# Nanobody substitutions against ribosomal protein S6

The starting design is a 114-residue nanobody that lies across strands and a helix of 30S ribosomal protein S6 from Kallipyga, using much of its framework as well as its loops.

Target sequence: MNQYEMVVILRADVEEEDRKKVLNRLIDAIDETGKVLDLDEWGNRKLAYPIDFKKDGYYVVLTYEAEPETVQEVERRARILDNILRYLTVKKEA

Starting nanobody: QVQLQESGGGLVQAGGSLRLSCAASGSVSGINGMGWYRQAPGKQREFVAISTSGSDYYAGSVKGRFTISRDNAKNTVYLQMNSLEPEDTAVYYCNVKIGNDHYWGQGTQVTVSA

Backbone model:
Amino acid sequence: MNQYEMVVILRADVEEEDRKKVLNRLIDAIDETGKVLDLDEWGNRKLAYPIDFKKDGYYVVLTYEAEPETVQEVERRARILDNILRYLTVKKEA
Amino acid sequence: QVQLQESGGGLVQAGGSLRLSCAASGSVSGINGMGWYRQAPGKQREFVAISTSGSDYYAGSVKGRFTISRDNAKNTVYLQMNSLEPEDTAVYYCNVKIGNDHYWGQGTQVTVSA
Repeated sequence: MNQYEMVVILRADVEEEDRKKVLNRLIDAIDETGKVLDLDEWGNRKLAYPIDFKKDGYYVVLTYEAEPETVQEVERRARILDNILRYLTVKKEA
Repeated sequence: QVQLQESGGGLVQAGGSLRLSCAASGSVSGINGMGWYRQAPGKQREFVAISTSGSDYYAGSVKGRFTISRDNAKNTVYLQMNSLEPEDTAVYYCNVKIGNDHYWGQGTQVTVSA
């Protein structure tokens, strides 16, 4: 298994309950064959440099262990969830 | 500047319950989240439960058995652990997030015997 860090940006205007559902879907995908190491909610934020597509978003960072096939499934779920604006997964170097 | 006082660990038989507590004191203005992680011998530390701005998240292995709660007036987080199994045996660590900084407790041992 490799370690990954996934930045997930959700719509800032969704209810907390809907945000919880989105994050739980990603956690569930990871937990099928991998393991969540950390979940870090940054909240509604602008970056130090502007992002022109949206004015703000709700930022969450997931750190997890998984096989590559699990990463693809996590990203597939992220791609089809309407409340996710953007995601990026980076493999962590050992 | 931040002190974490963990309590509630111990030895329990399978099927039993424990309640962990972690009180934060010192420079604790602006707590963003409070949570629990655990580390079994020879394994990586893993996420157990986190309580943030009104949302609680659980690792799949503990859903339905563990409940996180907070007393914001006391800056204290709790973990109610029910239906304990031997695989829950670990050192449990409290984590408190203030801004971008994470603060960790010393850990409390939880041992679940078969």

Numbering is sequential along each chain, with no antibody scheme. All structures and binding changes here are computational predictions, not observations.

Binder framework residues F47 and Y37 meet the target strand at V36, L37 and D38, while binder E46 and K63 form salt bridges with target K35 and D28. In CDR2, Y57 lies between the target's helix and strand, and it and T52 hydrogen bond to target E41. In CDR3, K97 pairs with target D40.

Each mutant is built on the best design so far, the baseline, and compared with it. Substituted residues always belong to the binder.

## S55→Y

S55, in CDR2, hydrogen bonds to target E16. Carrying S55→Y, the binder is predicted to bind less well than the baseline. No reliable placement emerges, so the new contacts are unknown. The ring may be too bulky this close to the helix.

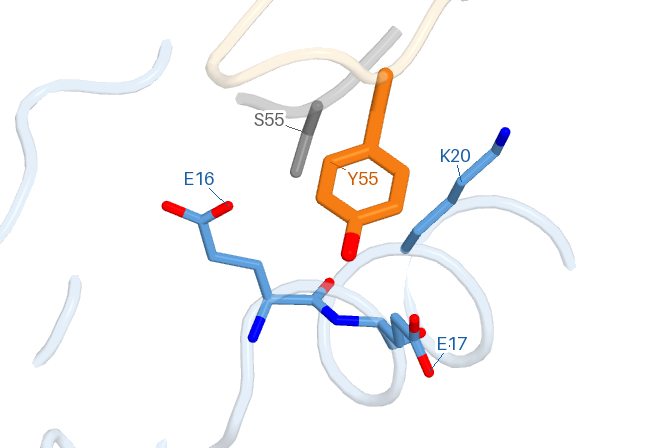
S55→Y near target E16, E17 and K20, with the old side chain gray, the new one orange and target residues blue. Here and below, any dashes link polar atoms that lie close in one sampled model; the description keeps to bonds found in a majority of the models.

## S53→V, S55→K and Y58→W

In CDR2, S53 grazes target E16, S55 hydrogen bonds to it, and binder Y58 brushes target I27. This mutant's predicted engagement fades sharply, and its position on the target is uncertain. Crowding at 55 is again possible, but the substitutions cannot be separated.

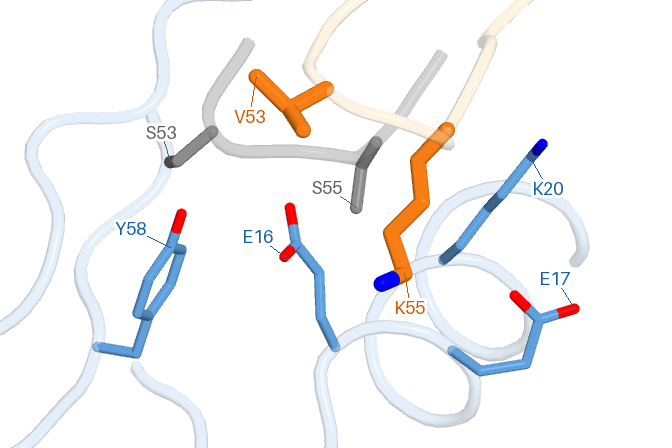
S55→K and S53→V with target E16, E17, K20 and Y58.

## S53→R, S55→R and K97→Y

Both serines sit by target E16, while K97 bridges to target D40 and hydrogen bonds to the E41 backbone. The modelled association is strongly disfavored relative to the baseline, with no dependable arrangement. Arginines near a glutamate look attractive, but their bulk, the loss of the charge at 97, or both may outweigh that.

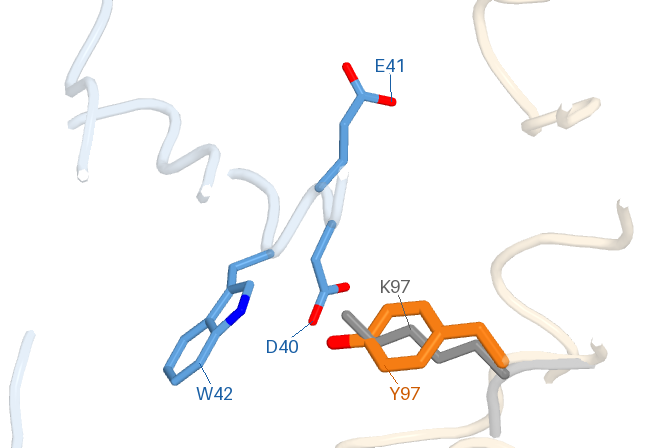
K97→Y laid onto the earlier design's pose, with target D40, E41 and W42.

## S53→W

S53 only skims target E16. With tryptophan here, the predicted interaction roughly matches the baseline's. The ring makes the same marginal contact, which suggests that this position has room to spare and little to grip.

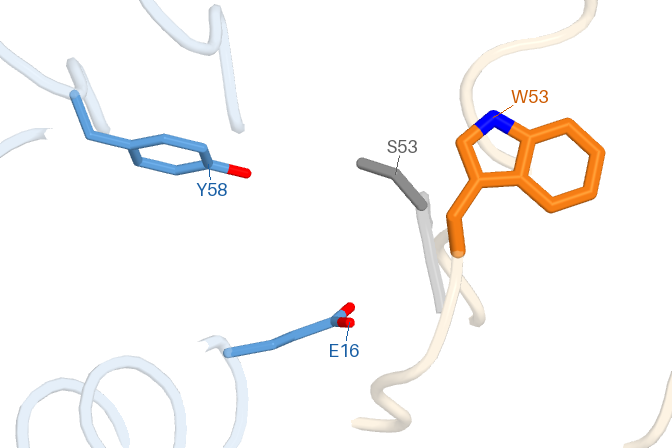
S53→W with target E16 and Y58.

## H102→K

H102, in CDR3, is just within reach of target D40. Carrying H102→K, the binder improves in predicted binding and becomes the baseline. K102 forms a salt bridge with target D38 and rests against D40. Lysine is longer than histidine and more reliably charged, which probably suits this acidic strand.

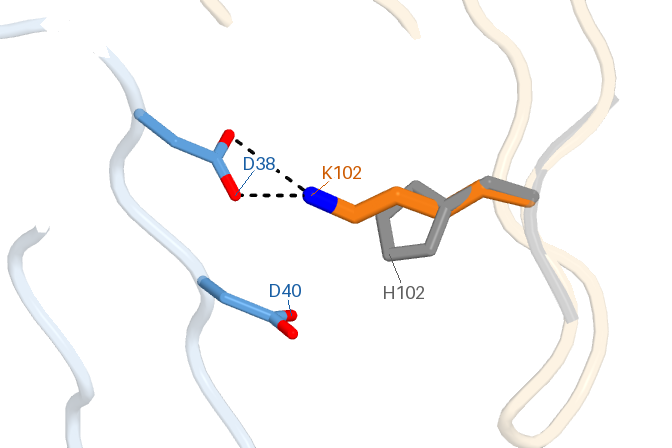
H102→K with target D38 and D40.

## S53→A

S53 still has only slight contact with target E16. The alanine mutant's predicted engagement holds steady, so serine stays. A53 is just as peripheral, although binder S55 now leans on E16. The hydroxyl at 53 seems dispensable.

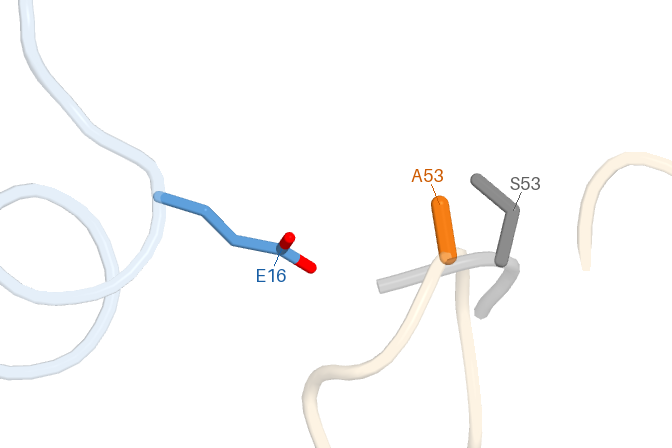
S53→A beside target E16.

## D56→I

D56, in CDR2, brushes target K20. With isoleucine, the computed association is on par with the baseline, which is kept. I56 hardly reaches K20 either, so neither a negative charge nor a hydrophobic group appears to matter much here.

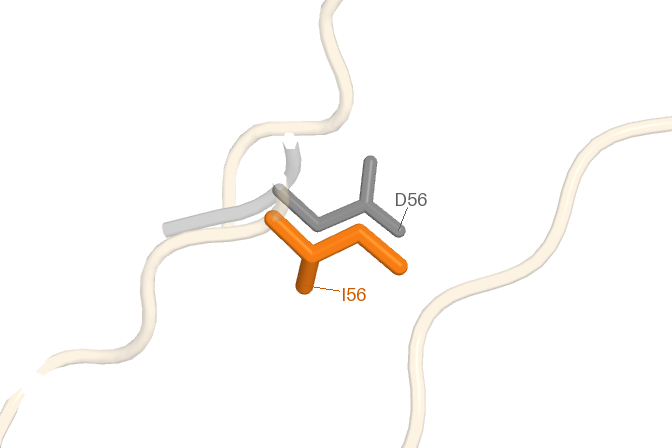
D56→I, with no target residue close enough to draw.

## N32→R

N32, in CDR1, has no consistent contact with the target. Carrying N32→R, the binder forms a stronger predicted interaction, and this becomes the baseline.

R32 makes a salt bridge with target D40, hydrogen bonds to the E41 backbone and lies against W42. Binder K97 gives up its bonds to D40 and E41 and pairs with D38. Binder T52 and Y57 gain contact with E41, while F47 loses a backbone hydrogen bond to target L37. Arginine's reach likely lets the binder's positive charges cover more of the acidic strand.

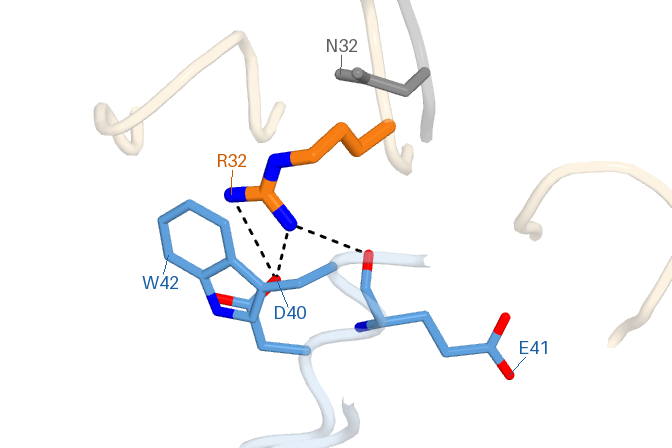
N32→R with target D40, E41 and W42.

## S53→T, Y57→F and K97→R

S53 grazes target E16. Y57 contacts target K20, L23, I27 and L39 and hydrogen bonds to E41, while K97 bridges to D38 and touches D40. Together, these substitutions impair predicted binding.

T53 stays marginal. R97 bridges to both aspartates and bonds to the target L39 backbone, and binder F47 gains contact with L39. F57, however, loses E41 and trades I27 for N24. The missing tyrosine hydroxyl is a plausible cause, though it is not tested alone.

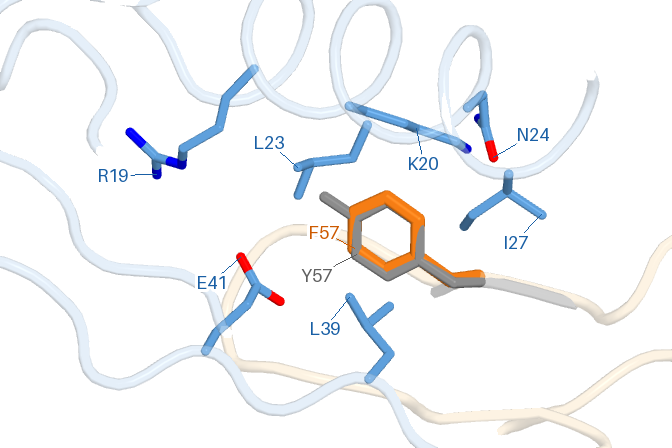
Y57→F among target K20, L23, N24, I27, L39 and E41.

## S55→A

In this baseline, S55 only brushes target E16 and K20. The alanine mutant's engagement is expected to stay about level, and the baseline stands. A55 rests on E16 and hydrogen bonds to it through its own backbone, so a small side chain seems sufficient.

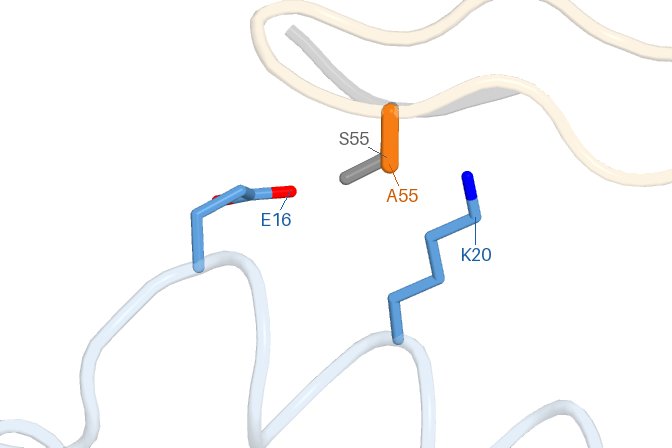
S55→A with target E16 and K20.

## R32→G, Y57→F and Y58→D

R32 holds target D40, E41 and W42, Y57 spans helix and strand, and binder Y58 skims target I27. The predicted association is heavily disfavored relative to the baseline.

G32 makes no lasting contact, F57 keeps its packing but cannot hydrogen bond to E41, and D58 remains peripheral. Binder K97 swings from D38 back to D40. The losses at 32 and 57 probably add up, and extra negative charge near an acidic surface may also hurt.

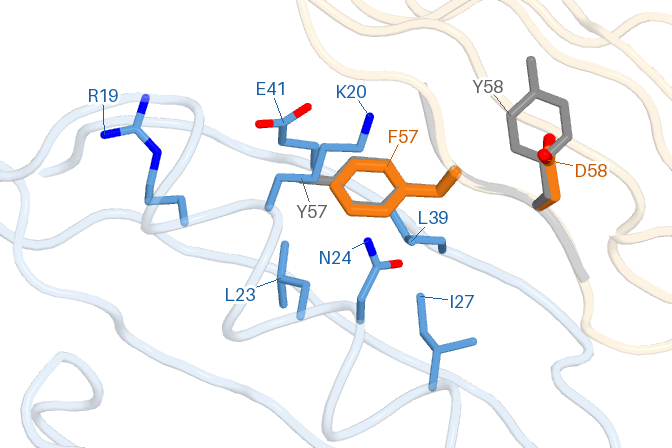
Y57→F and Y58→D with target K20, L23, N24, I27, L39 and E41.

## G99→F

G99, in CDR3, lies at the fringe of target W42. With phenylalanine, the modelled interaction is about as strong as the baseline's, so glycine stays. F99 hardly meets W42, apparently leaving the added ring unused.

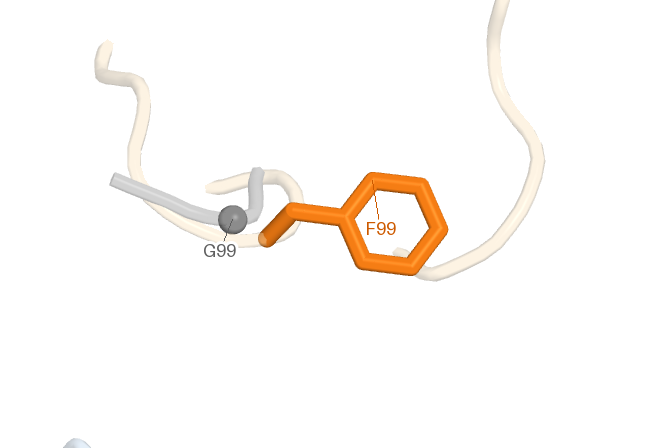
G99→F, with no target residue near enough to show.

## N100→Y

N100, also in CDR3, rests against target W42. Carrying N100→Y, the binder is essentially unchanged in predicted binding, and asparagine is retained. Y100 touches the same tryptophan, so an aromatic partner seems to offer no advantage.

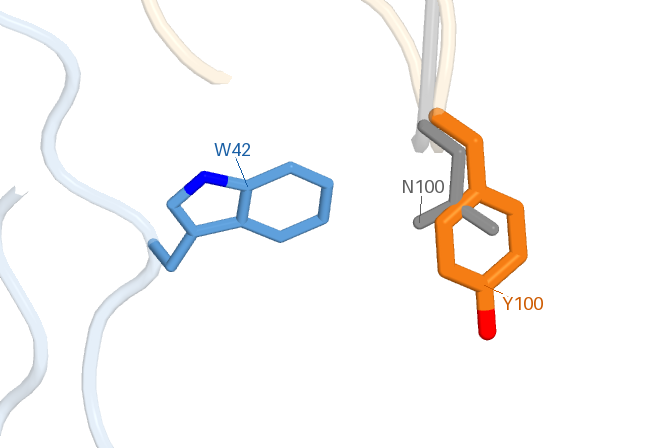
N100→Y beside target W42.

## G54→S, S55→A and I98→V

G54 grazes target E16, S55 brushes E16 and K20, and I98 has no regular target contact. This mutant's predicted engagement intensifies, and all three substitutions enter the baseline.

S54 lies against E16 and hydrogen bonds to target E41. A55 rests on K20, binder Y57 adds packing against E41, and V98 stays out of contact. Since S55→A alone is neutral, the new hydroxyl at 54 is the likeliest contributor, but no mutant isolates it.

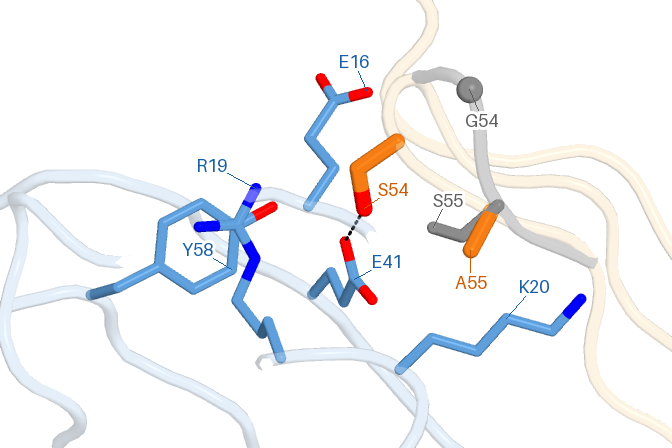
G54→S and S55→A with target E16, R19, K20, E41 and Y58.

## Y57→L

Y57 contacts target K20, L23, I27, L39 and E41, with a hydrogen bond to E41. With leucine, the computed association is strongly disfavored.

L57 keeps only I27 and L39. Binder R32 and F47 also lose hydrogen bonds to the backbone of target E41 and V36, and binder Q44 leaves L37. Leucine is hydrophobic but shorter and has no hydroxyl, so it probably cannot tie helix and strand together.

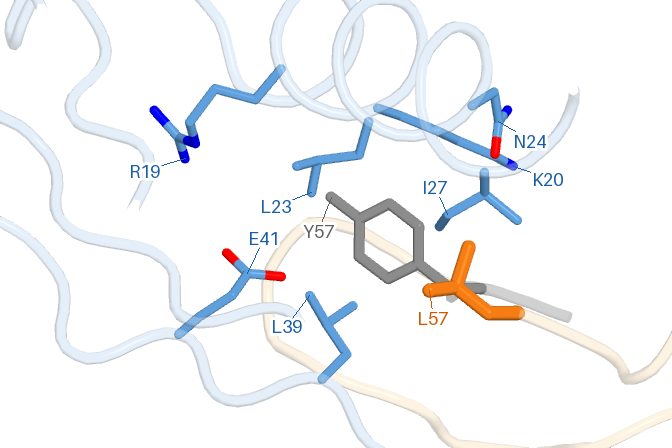
Y57→L among target K20, L23, I27, L39 and E41.

## K97→V

K97 forms a salt bridge with target D38 and lies against D40. Carrying K97→V, the binder forms a far weaker predicted interaction than the baseline.

V97 has no stable contact. Binder R32 ends up near the like charge of target R45, binder N100 leaves W42 to hydrogen bond with R45, and I50 and Y57 lose packing on the strand. A long, positive side chain at 97 seems to help hold the whole interface in place.

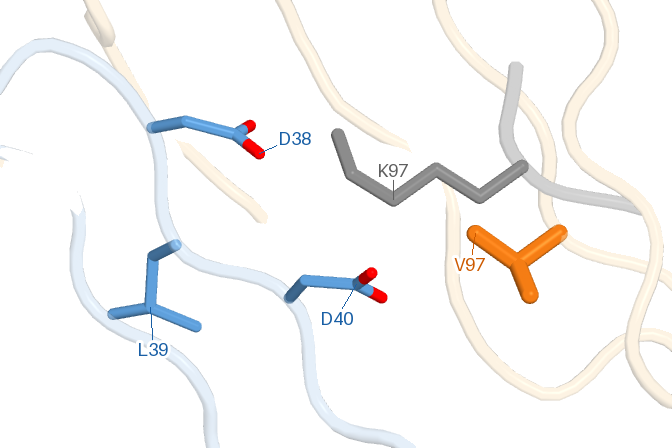
K97→V with target D38, L39 and D40.

## R32→M, K97→N and K102→H

R32 pairs with target D40, K97 with D38, and K102 with both. With all three replaced, predicted binding is severely impaired, and the binder cannot be placed with confidence. Removing the positive cluster probably leaves the aspartates without partners, though each substitution's share is unknown.

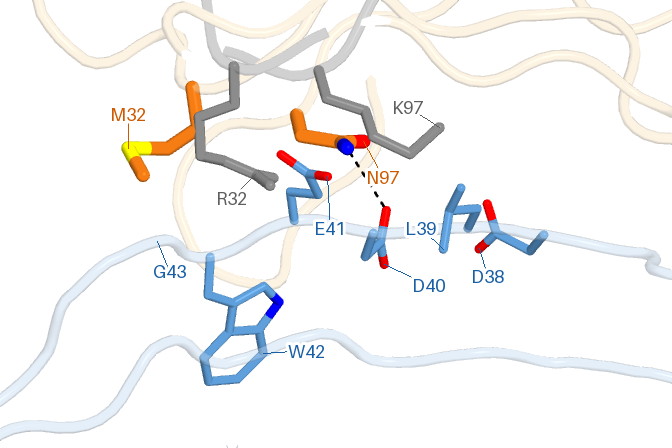
R32→M and K97→N along target D38, L39, D40, E41 and W42.

## R32→N, S54→G and N100→Y

R32 engages target D40, E41 and W42, S54 contacts E16 and E41, and N100 touches W42. This mutant's predicted engagement falls steeply.

N32 loses hold of the target, G54 only skims E16, and Y100 hydrogen bonds to target R45. Binder K97 returns to D40 and the E41 backbone, while I50, A55 and Y57 lose packing. Because N100→Y is neutral on an earlier baseline, the reversions at 32 and 54 are the likelier causes.

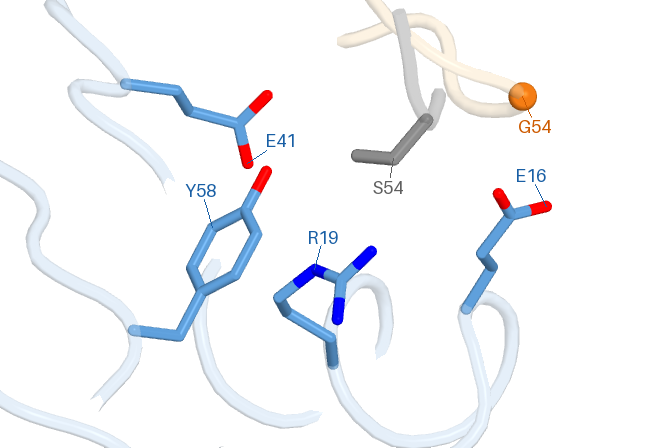
S54→G with target E16, R19, E41 and Y58.

## The best design and what the target wants

The best design carries N32→R, G54→S, S55→A, I98→V and H102→K, and is predicted to bind far better than the start, with a confidently modelled interface.

Final nanobody: QVQLQESGGGLVQAGGSLRLSCAASGSVSGIRGMGWYRQAPGKQREFVAISTSSADYYAGSVKGRFTISRDNAKNTVYLQMNSLEPEDTAVYYCNVKVGNDKYWGQGTQVTVSA

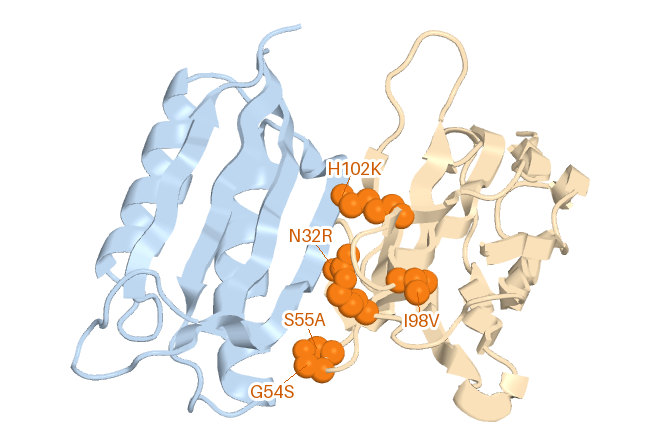
The final complex, with the target pale blue, the binder pale orange and the side chains that differ from the start as orange spheres.

The predictions favor long, positive side chains facing target D38 and D40: arginine at binder position 32 and lysines at 97 and 102. They favor tyrosine at 57, whose ring meets target K20, L23, I27 and L39 while its hydroxyl reaches E41. Small residues suit the neighboring turn, with serine at 54 bonding to E41 and alanine or serine at 55. Binder Y37, E46, F47, I50, T52, G60 and K63 also make interface contacts but are never varied.

The predictions argue against stripping the positive charges, replacing Y57 with leucine (or probably phenylalanine), and adding bulk at 55. The single substitutions tried at binder positions 53, 56, 99 and 100 make little predicted difference, so extra hydrophobic surface there appears to buy nothing.